The target was ferrous iron transport protein A from Gammaproteobacteria.

Target sequence: MLDSQHARCRNKITLAREIGLDELPNGCGSEIRAVKGEGRVSRELLTLGLVPGVRVRVLRRGIGGDPLEIVAGGHPLCLRRDQSRMIRVVAASDES

Starting minibinder sequence: MSDEKKKEIKWFEKIKKNSSKHIKEQKKKAKNEEEKKEVEKAAKSYDKLLKKYGKYIDKLLKED

In silico complex, binder last:
């Protein structure tokens, strides 16, 4: 019921739901809710420090949508699309 | 060359620098040999991604 308080970054998604990090708009931030999968990609993400509870912000994308530039836990890094799709974030997280 | 191409080149240089810095940070945080090996695998994955995008950047440079 508090989804309206989290619409600051994007207000087209008024319910707290999860999306792929690859769907988070440029300039928007969120919090990692989960990392999908148990294979090599998910292990790479854990190794890079991308775990549930970490705050992320999308800065920009390459022309083909790959790579995705983000700041995660205060550290700038880039991800492949197959990596960012596995990261589930809160759709209505506060950016400020 | 176009302003958009210049932005892509500068951005590519930025993400290369940031990726190297991030990998360095993760190597320092690795707690055991298994985590260190996983960081090395992640570093190789970054190198592959950046090499692929670097070929695109090289084409932009040649078009001028």
């Amino acid at each position: 019921m508090l989804d309206s308080q989290h619409a600051r970054c994007r207000n087209k998604i008024t319910l707290a739901r999860e999306i792929g990090l690859d769907e988070l708009p440029n300039g928007c931030g969120s919090e990692i809710r989960a990392v999908k999968g148990e294979g090599r990609v998910s292990r790479e993400l854990l190794t890079l420090g991308l775990v549930p509870g970490v705050r992320v912000r999308v800065l920009r994308r390459g022309i083909g949508g790959d790579p995705l530039e983000i700041v995660a836990g205060g550290h700038p890094l880039c991800l492949r699309r197959d990596q960012s799709r596995m990261i589930r974030v809160v759709a209505a997280s506060d950016e400020s | 060359m176009s302003d958009e191409k210049k932005k892509e080149i500068k951005w590519f240089e930025k993400i290369k620098k940031n990726s190297s810095k991030h990998i360095k940070e993760q190597k320092k945080k690795a707690k055991n040999e298994e985590e260190k090996k996983e960081v090395e695998k992640a570093a190789k994955s970054y190198d592959k991604l950046l090499k692929k995008y670097g070929k695109y950047i090289d084409k932009l440079l040649k078009e001028d």

Every structure and binding effect described here was computed rather than measured.

The first design introduced p.Leu49Met in helix 2 of the binder, where leucine rested against the target's Pro67, Cys78 and Arg80. Predicted binding was essentially unchanged, and the starting design remained the incumbent. Methionine kept those contacts and also reached the target's Asp66, apparently filling the same hydrophobic role.

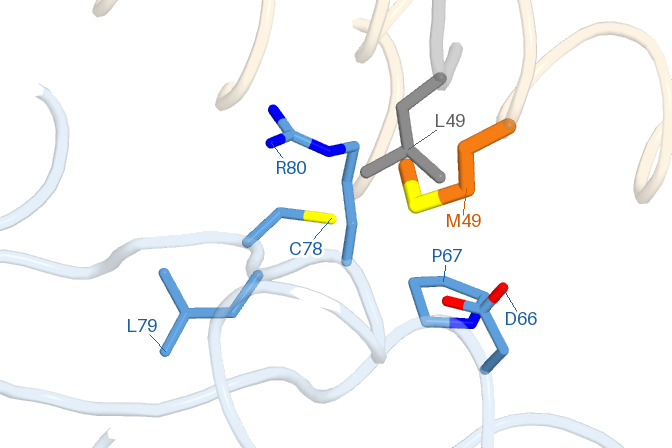
The p.Leu49Met site, with the old side chain in gray, the new one in orange, and target residues Asp66, Pro67, Cys78, Leu79 and Arg80 in blue. Only one of the repeated predictions is pictured each time, with dashes for its possible hydrogen bonds; only those that persist from model to model count as bonds in the text.

One helical turn along, p.Tyr53Leu replaced a tyrosine that lay against the target's Gly62 and Pro67 and hydrogen-bonded to its Ile63 backbone. Predicted affinity was far lower. No reliable bound arrangement emerged, perhaps because leucine offered this target loop neither a flat ring nor a hydroxyl group.

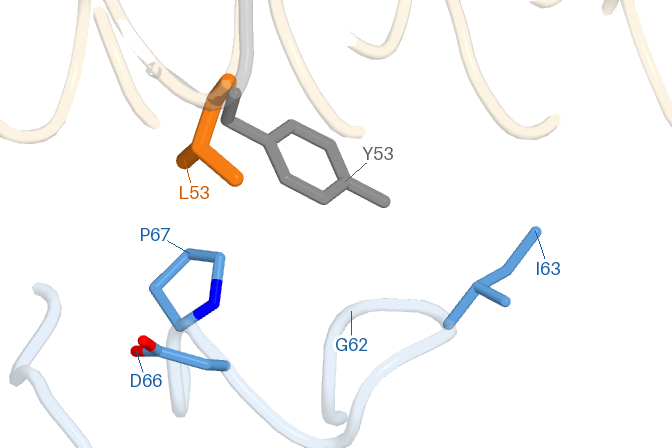
The p.Tyr53Leu variant overlaid on the earlier pose, beside target residues Gly62, Ile63 and Pro67.

Further along helix 2, p.Tyr56Lys changed a residue that leaned on the target's Ile63. This design ranked better and became the incumbent. Lysine donated a hydrogen bond to the backbone of that same isoleucine, suggesting that a flexible amine suited the loop's edge better than an aromatic ring did.

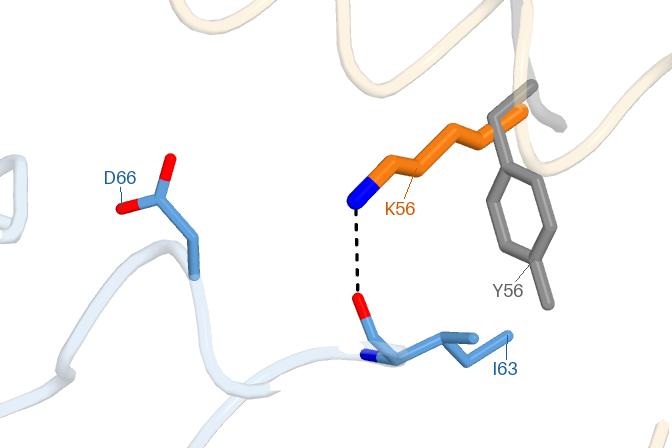
The p.Tyr56Lys site with target residues Ile63 and Asp66.

In helix 1, p.Glu8Trp replaced a glutamate that formed a salt bridge with the target's Arg60 and touched its Ile63. The design was predicted to bind much worse. It could not be placed with confidence, plausibly because tryptophan removed the charge pairing while demanding more room.

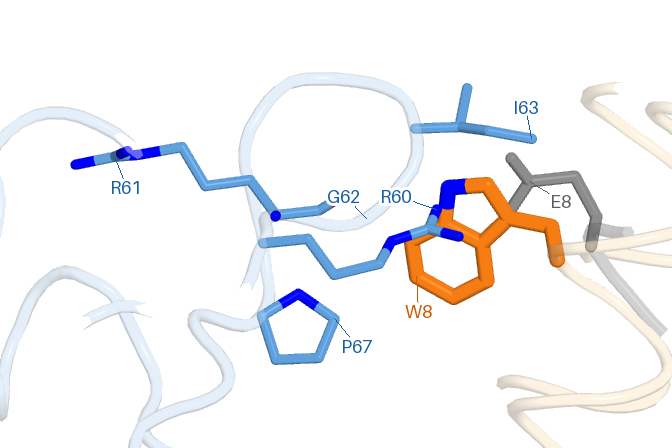
The p.Glu8Trp variant superimposed on the earlier pose, near target residues Arg60 and Ile63.

The substitution p.Ala42Tyr enlarged a helix 2 residue that only grazed the target's Leu48. Predicted binding was reduced. Tyrosine contacted the target's Glu44 and Leu48 and hydrogen-bonded to its Cys78 backbone. Binder Tyr53 also gained contact with target Ile63, but binder Tyr46 lost its hold on target Leu48, so the new ring may have competed with a neighbor for the same surface.

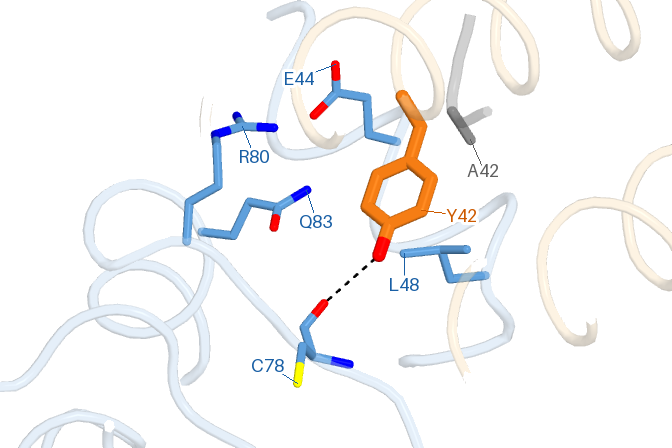
The p.Ala42Tyr site with target residues Glu44, Leu48 and Cys78.

With p.Tyr53Ala, a methyl group took the place of the side chain that covered the target's Gly62 and Pro67 and bonded to its Ile63 backbone. The result was expected to be a far weaker binder. No dependable complex was obtained, which, together with the leucine result, suggested that this loop needed more than an aliphatic side chain.

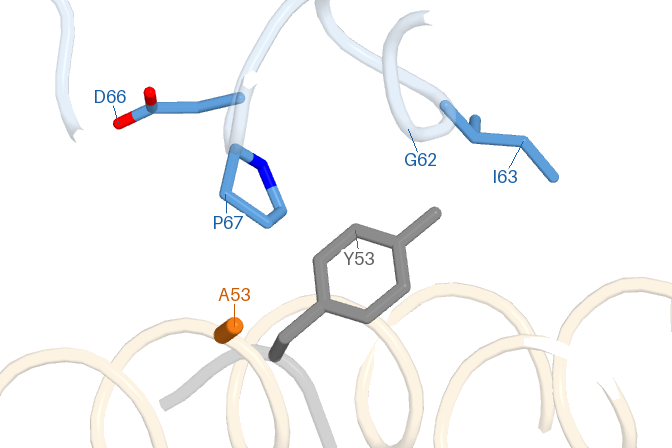
The p.Tyr53Ala site with target residues Gly62, Ile63 and Pro67.

Next, p.Leu49Phe put an aromatic ring where the incumbent's leucine met the target's Pro67 and Arg80. Predicted affinity stayed about level, and leucine was retained. Phenylalanine preserved both contacts and added target Asp66, as methionine had. The site seemed to accept extra hydrophobic bulk without rewarding it.

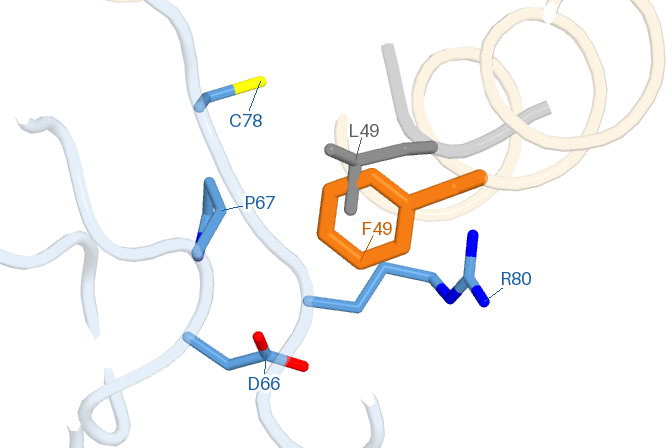
The p.Leu49Phe site with target residues Asp66, Pro67 and Arg80.

The helix 1 substitution p.Trp11His altered a residue that spread across the target's Arg60, Arg61, Gly62, Pro67 and Glu69, hydrogen-bonding to the last. This design ranked far worse. Its placement was uncertain. Histidine can also donate a hydrogen bond, but its smaller ring probably could not span the surface that the indole had covered.

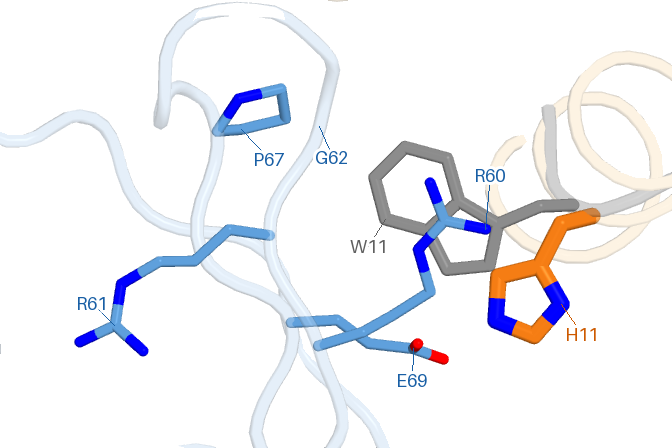
The p.Trp11His variant overlaid on the earlier pose, with target residues Arg60, Pro67 and Glu69.

In helix 2, p.Lys41Tyr removed a positive charge that sat close to the target's likewise positive Arg40. There was no appreciable change in predicted binding, so the incumbent stood. Tyrosine found no lasting partner, although binder Leu49 picked up target Cys78. Relieving the repulsion was apparently not enough.

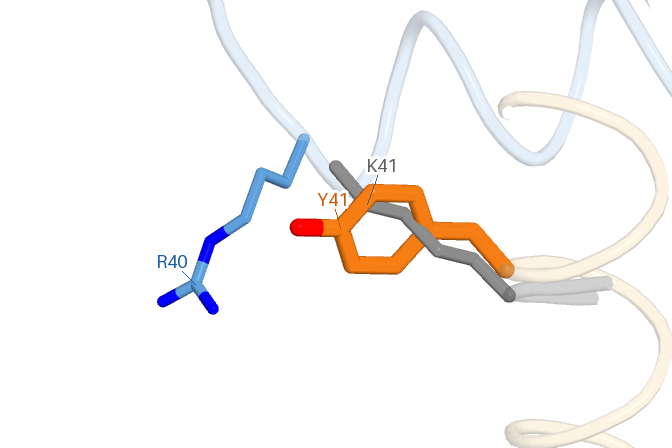
The p.Lys41Tyr site with target residue Arg40.

The next design paired p.Glu34Ile with p.Lys56Arg in helix 2. The glutamate had no consistent target contact, while the lysine bonded to the target's Ile63 backbone. Predicted affinity was lower. Isoleucine stayed out of contact, arginine bonded to the backbones of target Ile63 and Asp66, and binder Leu49 gained target Cys78. These contacts did not explain the decline, and neither substitution could be blamed individually.

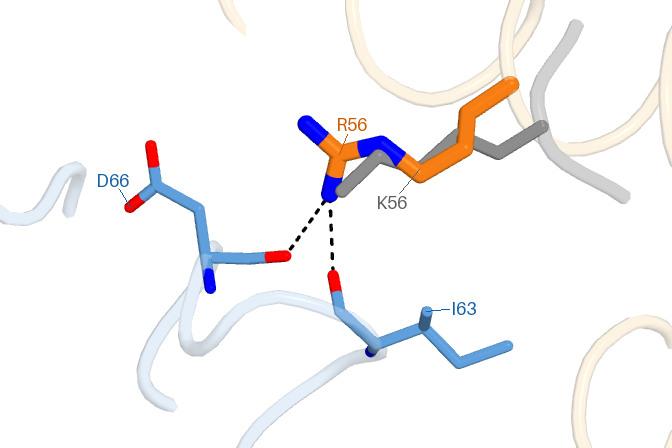
The p.Lys56Arg site with target residues Ile63 and Asp66.

In helix 1, p.Gln26Leu replaced a glutamine that brushed the target's Thr47. Predicted binding improved, and the substitution joined p.Tyr56Lys in the incumbent. Leucine lightly touched target Thr47 and Leu48, and binder Leu49 gained target Cys78. Meanwhile, binder Ile15 lost contact with target Glu69, and binder His22 lost its hydrogen bond to the target's Leu48 backbone. A nonpolar side chain may have suited this partly hydrophobic edge, though the mixed changes left the cause unclear.

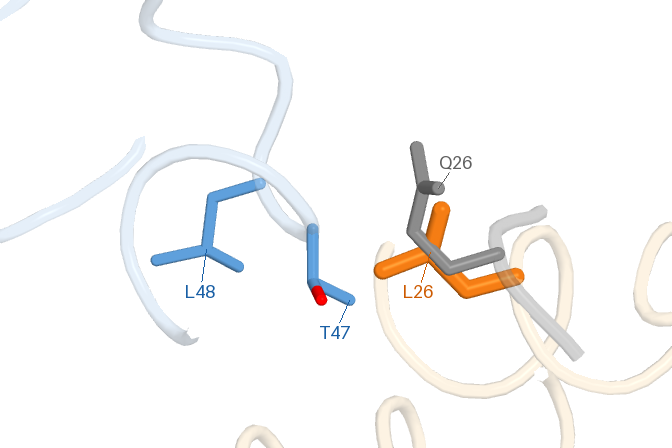
The p.Gln26Leu site with target residues Thr47 and Leu48.

Both helices changed when p.Trp11Thr was combined with p.Lys56Met. Tryptophan had covered the target's Arg60, Gly62 and Pro67 and bonded to its Glu69, while lysine now bonded to the target backbone at Ile63 and Asp66. Predicted binding was greatly reduced. No trustworthy pose was found. Losing the indole was a plausible cause, given the histidine result, but methionine's inability to replace the lysine's hydrogen bonds may also have mattered.

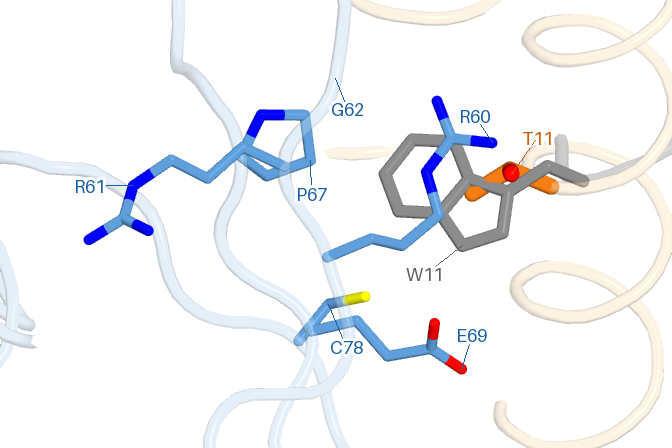
The p.Trp11Thr variant superimposed on the earlier pose, with target residues Arg60, Pro67 and Glu69.

The substitution p.Leu49Met then recurred in the newer incumbent, whose leucine contacted the target's Pro67, Cys78, Leu79 and Arg80. The design ranked about the same and was not carried forward. Methionine touched exactly the same residues, again suggesting that similar hydrophobic side chains were interchangeable here.

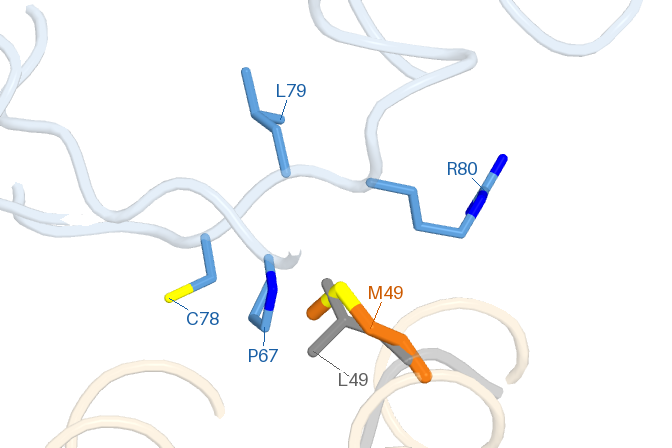
The p.Leu49Met site with target residues Pro67, Cys78, Leu79 and Arg80.

In helix 2, p.Val39Asn put a polar amide where valine made glancing contact with the target's Thr47. Predicted affinity fell sharply. Asparagine made the same faint contact, so the interface offered no explanation. One possibility was that asparagine, a poor helix former, disturbed the binder's own structure.

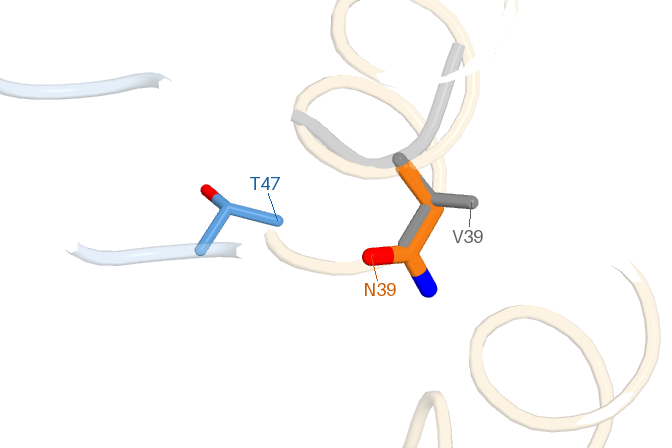
The p.Val39Asn site with target residue Thr47.

Another design combined p.Ile15Ala in helix 1 with p.Glu38Asn in helix 2. Isoleucine had rested on the target's Cys78, and glutamate on its Arg43 and Thr47. This was expected to be a weaker binder. Alanine scarcely reached the cysteine, which binder Trp11 now touched, and asparagine kept only the threonine contact. Either shortened side chain could have been responsible.

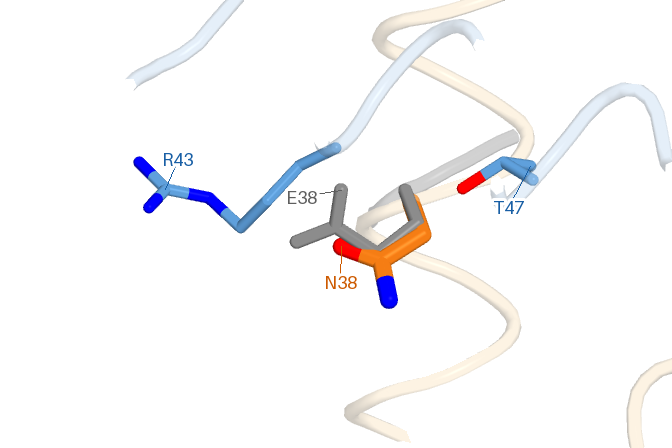
The p.Glu38Asn site with target residues Arg43 and Thr47.

The substitutions p.Glu38His and p.Lys41Glu came together on adjacent turns of helix 2. The original glutamate lay against the target's Arg43 and Thr47, while the lysine held a like charge near that arginine. The design was predicted to bind better, and both substitutions entered the incumbent. Binder His38 rested against target Arg43, and binder Glu41 formed a salt bridge with it. Turning repulsion into attraction was a likely reason, consistent with the lack of benefit from an uncharged tyrosine at position 41, although neither substitution was tested alone.

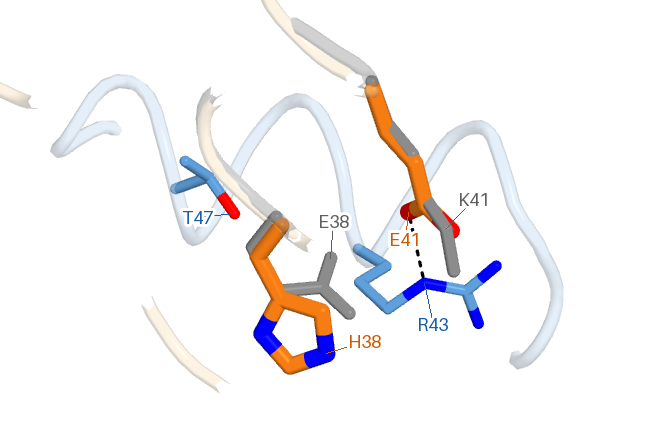
The p.Glu38His and p.Lys41Glu sites with target residues Arg43 and Thr47.

Then p.Leu26Ser and p.His38Asp replaced the leucine that skimmed the target's Thr47 and Leu48 and the histidine that met its Arg43. The pair ranked worse. Serine made no persistent contact, while aspartate touched target Arg40 and formed a salt bridge with target Arg43. The binder shifted and gained some packing elsewhere, but its Glu41 lost the bridge to target Arg43, its Ser45 lost a hydrogen bond to target Arg80, and its Asn18 left target Pro76. Competition between the acids, loss of the leucine, or both may have accounted for the result.

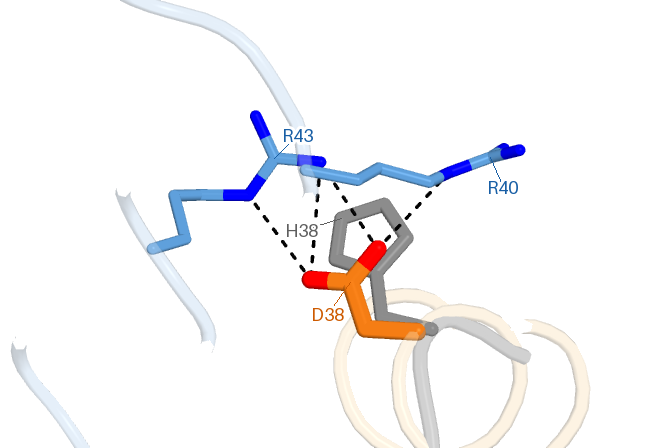
The p.His38Asp site with target residues Arg40 and Arg43, with the old binder overlaid on the new pose.

In helix 1, p.Ser19Asn accompanied p.His22Val. Serine had no regular target partner, whereas histidine sat against the target's Leu48. Predicted binding was reduced. Asparagine found no partner either, and valine only grazed target Leu48 and Pro76, although binder His38 gained target Thr47. Valine's shorter reach may have loosened the packing, but its effect could not be separated from that of asparagine.

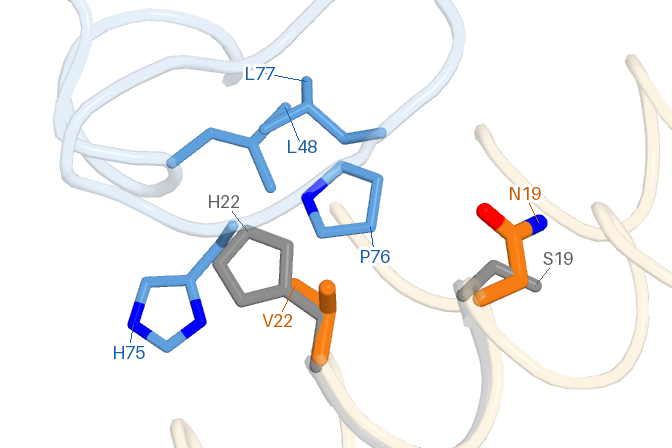
The p.Ser19Asn and p.His22Val sites with target residues Leu48, His75, Pro76 and Leu77.

The best design overall carried p.Gln26Leu, p.Glu38His, p.Lys41Glu and p.Tyr56Lys. It was predicted to bind far better than the starting minibinder, and its interface was modelled with confidence.

Final sequence: MSDEKKKEIKWFEKIKKNSSKHIKELKKKAKNEEEKKHVEEAAKSYDKLLKKYGKKIDKLLKED

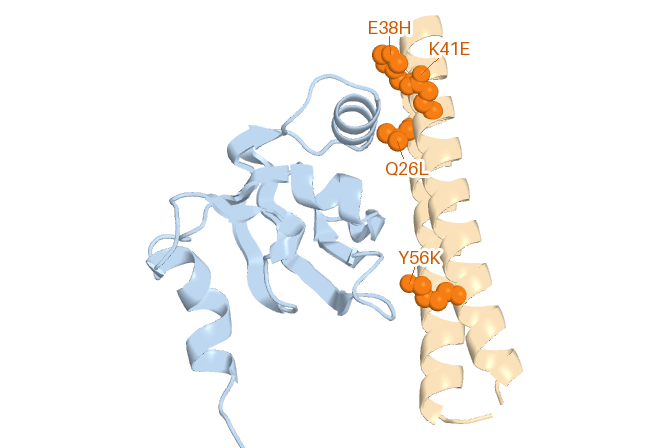
The whole final complex, with the target in pale blue, the binder in pale orange and the substituted side chains as orange spheres.

The predictions favored a binder that held the target's Gly62 to Pro67 loop with aromatic side chains able to hydrogen-bond: Trp11, bonded to target Glu69, and Tyr53, bonded to the target's Ile63 backbone. Around them, they favored Lys56 at the loop backbone and acids facing the target's arginines, with binder Glu8 at target Arg60 and binder Glu41, accompanied by His38, at target Arg43. Binder position 49 accepted leucine, methionine or phenylalanine about equally, while position 26 did better with leucine than with glutamine.

The predictions argued against shrinking either aromatic anchor, placing bulky rings at binder positions 8 or 42, or putting asparagine at position 39. Less certainly, because the substitutions came in pairs, they also disfavored shortening the binder's Ile15, His22 or Leu26. Additional contacts alone did not reliably raise predicted affinity, and the favored designs kept the aromatic anchors intact while matching the target's charge and polarity around them.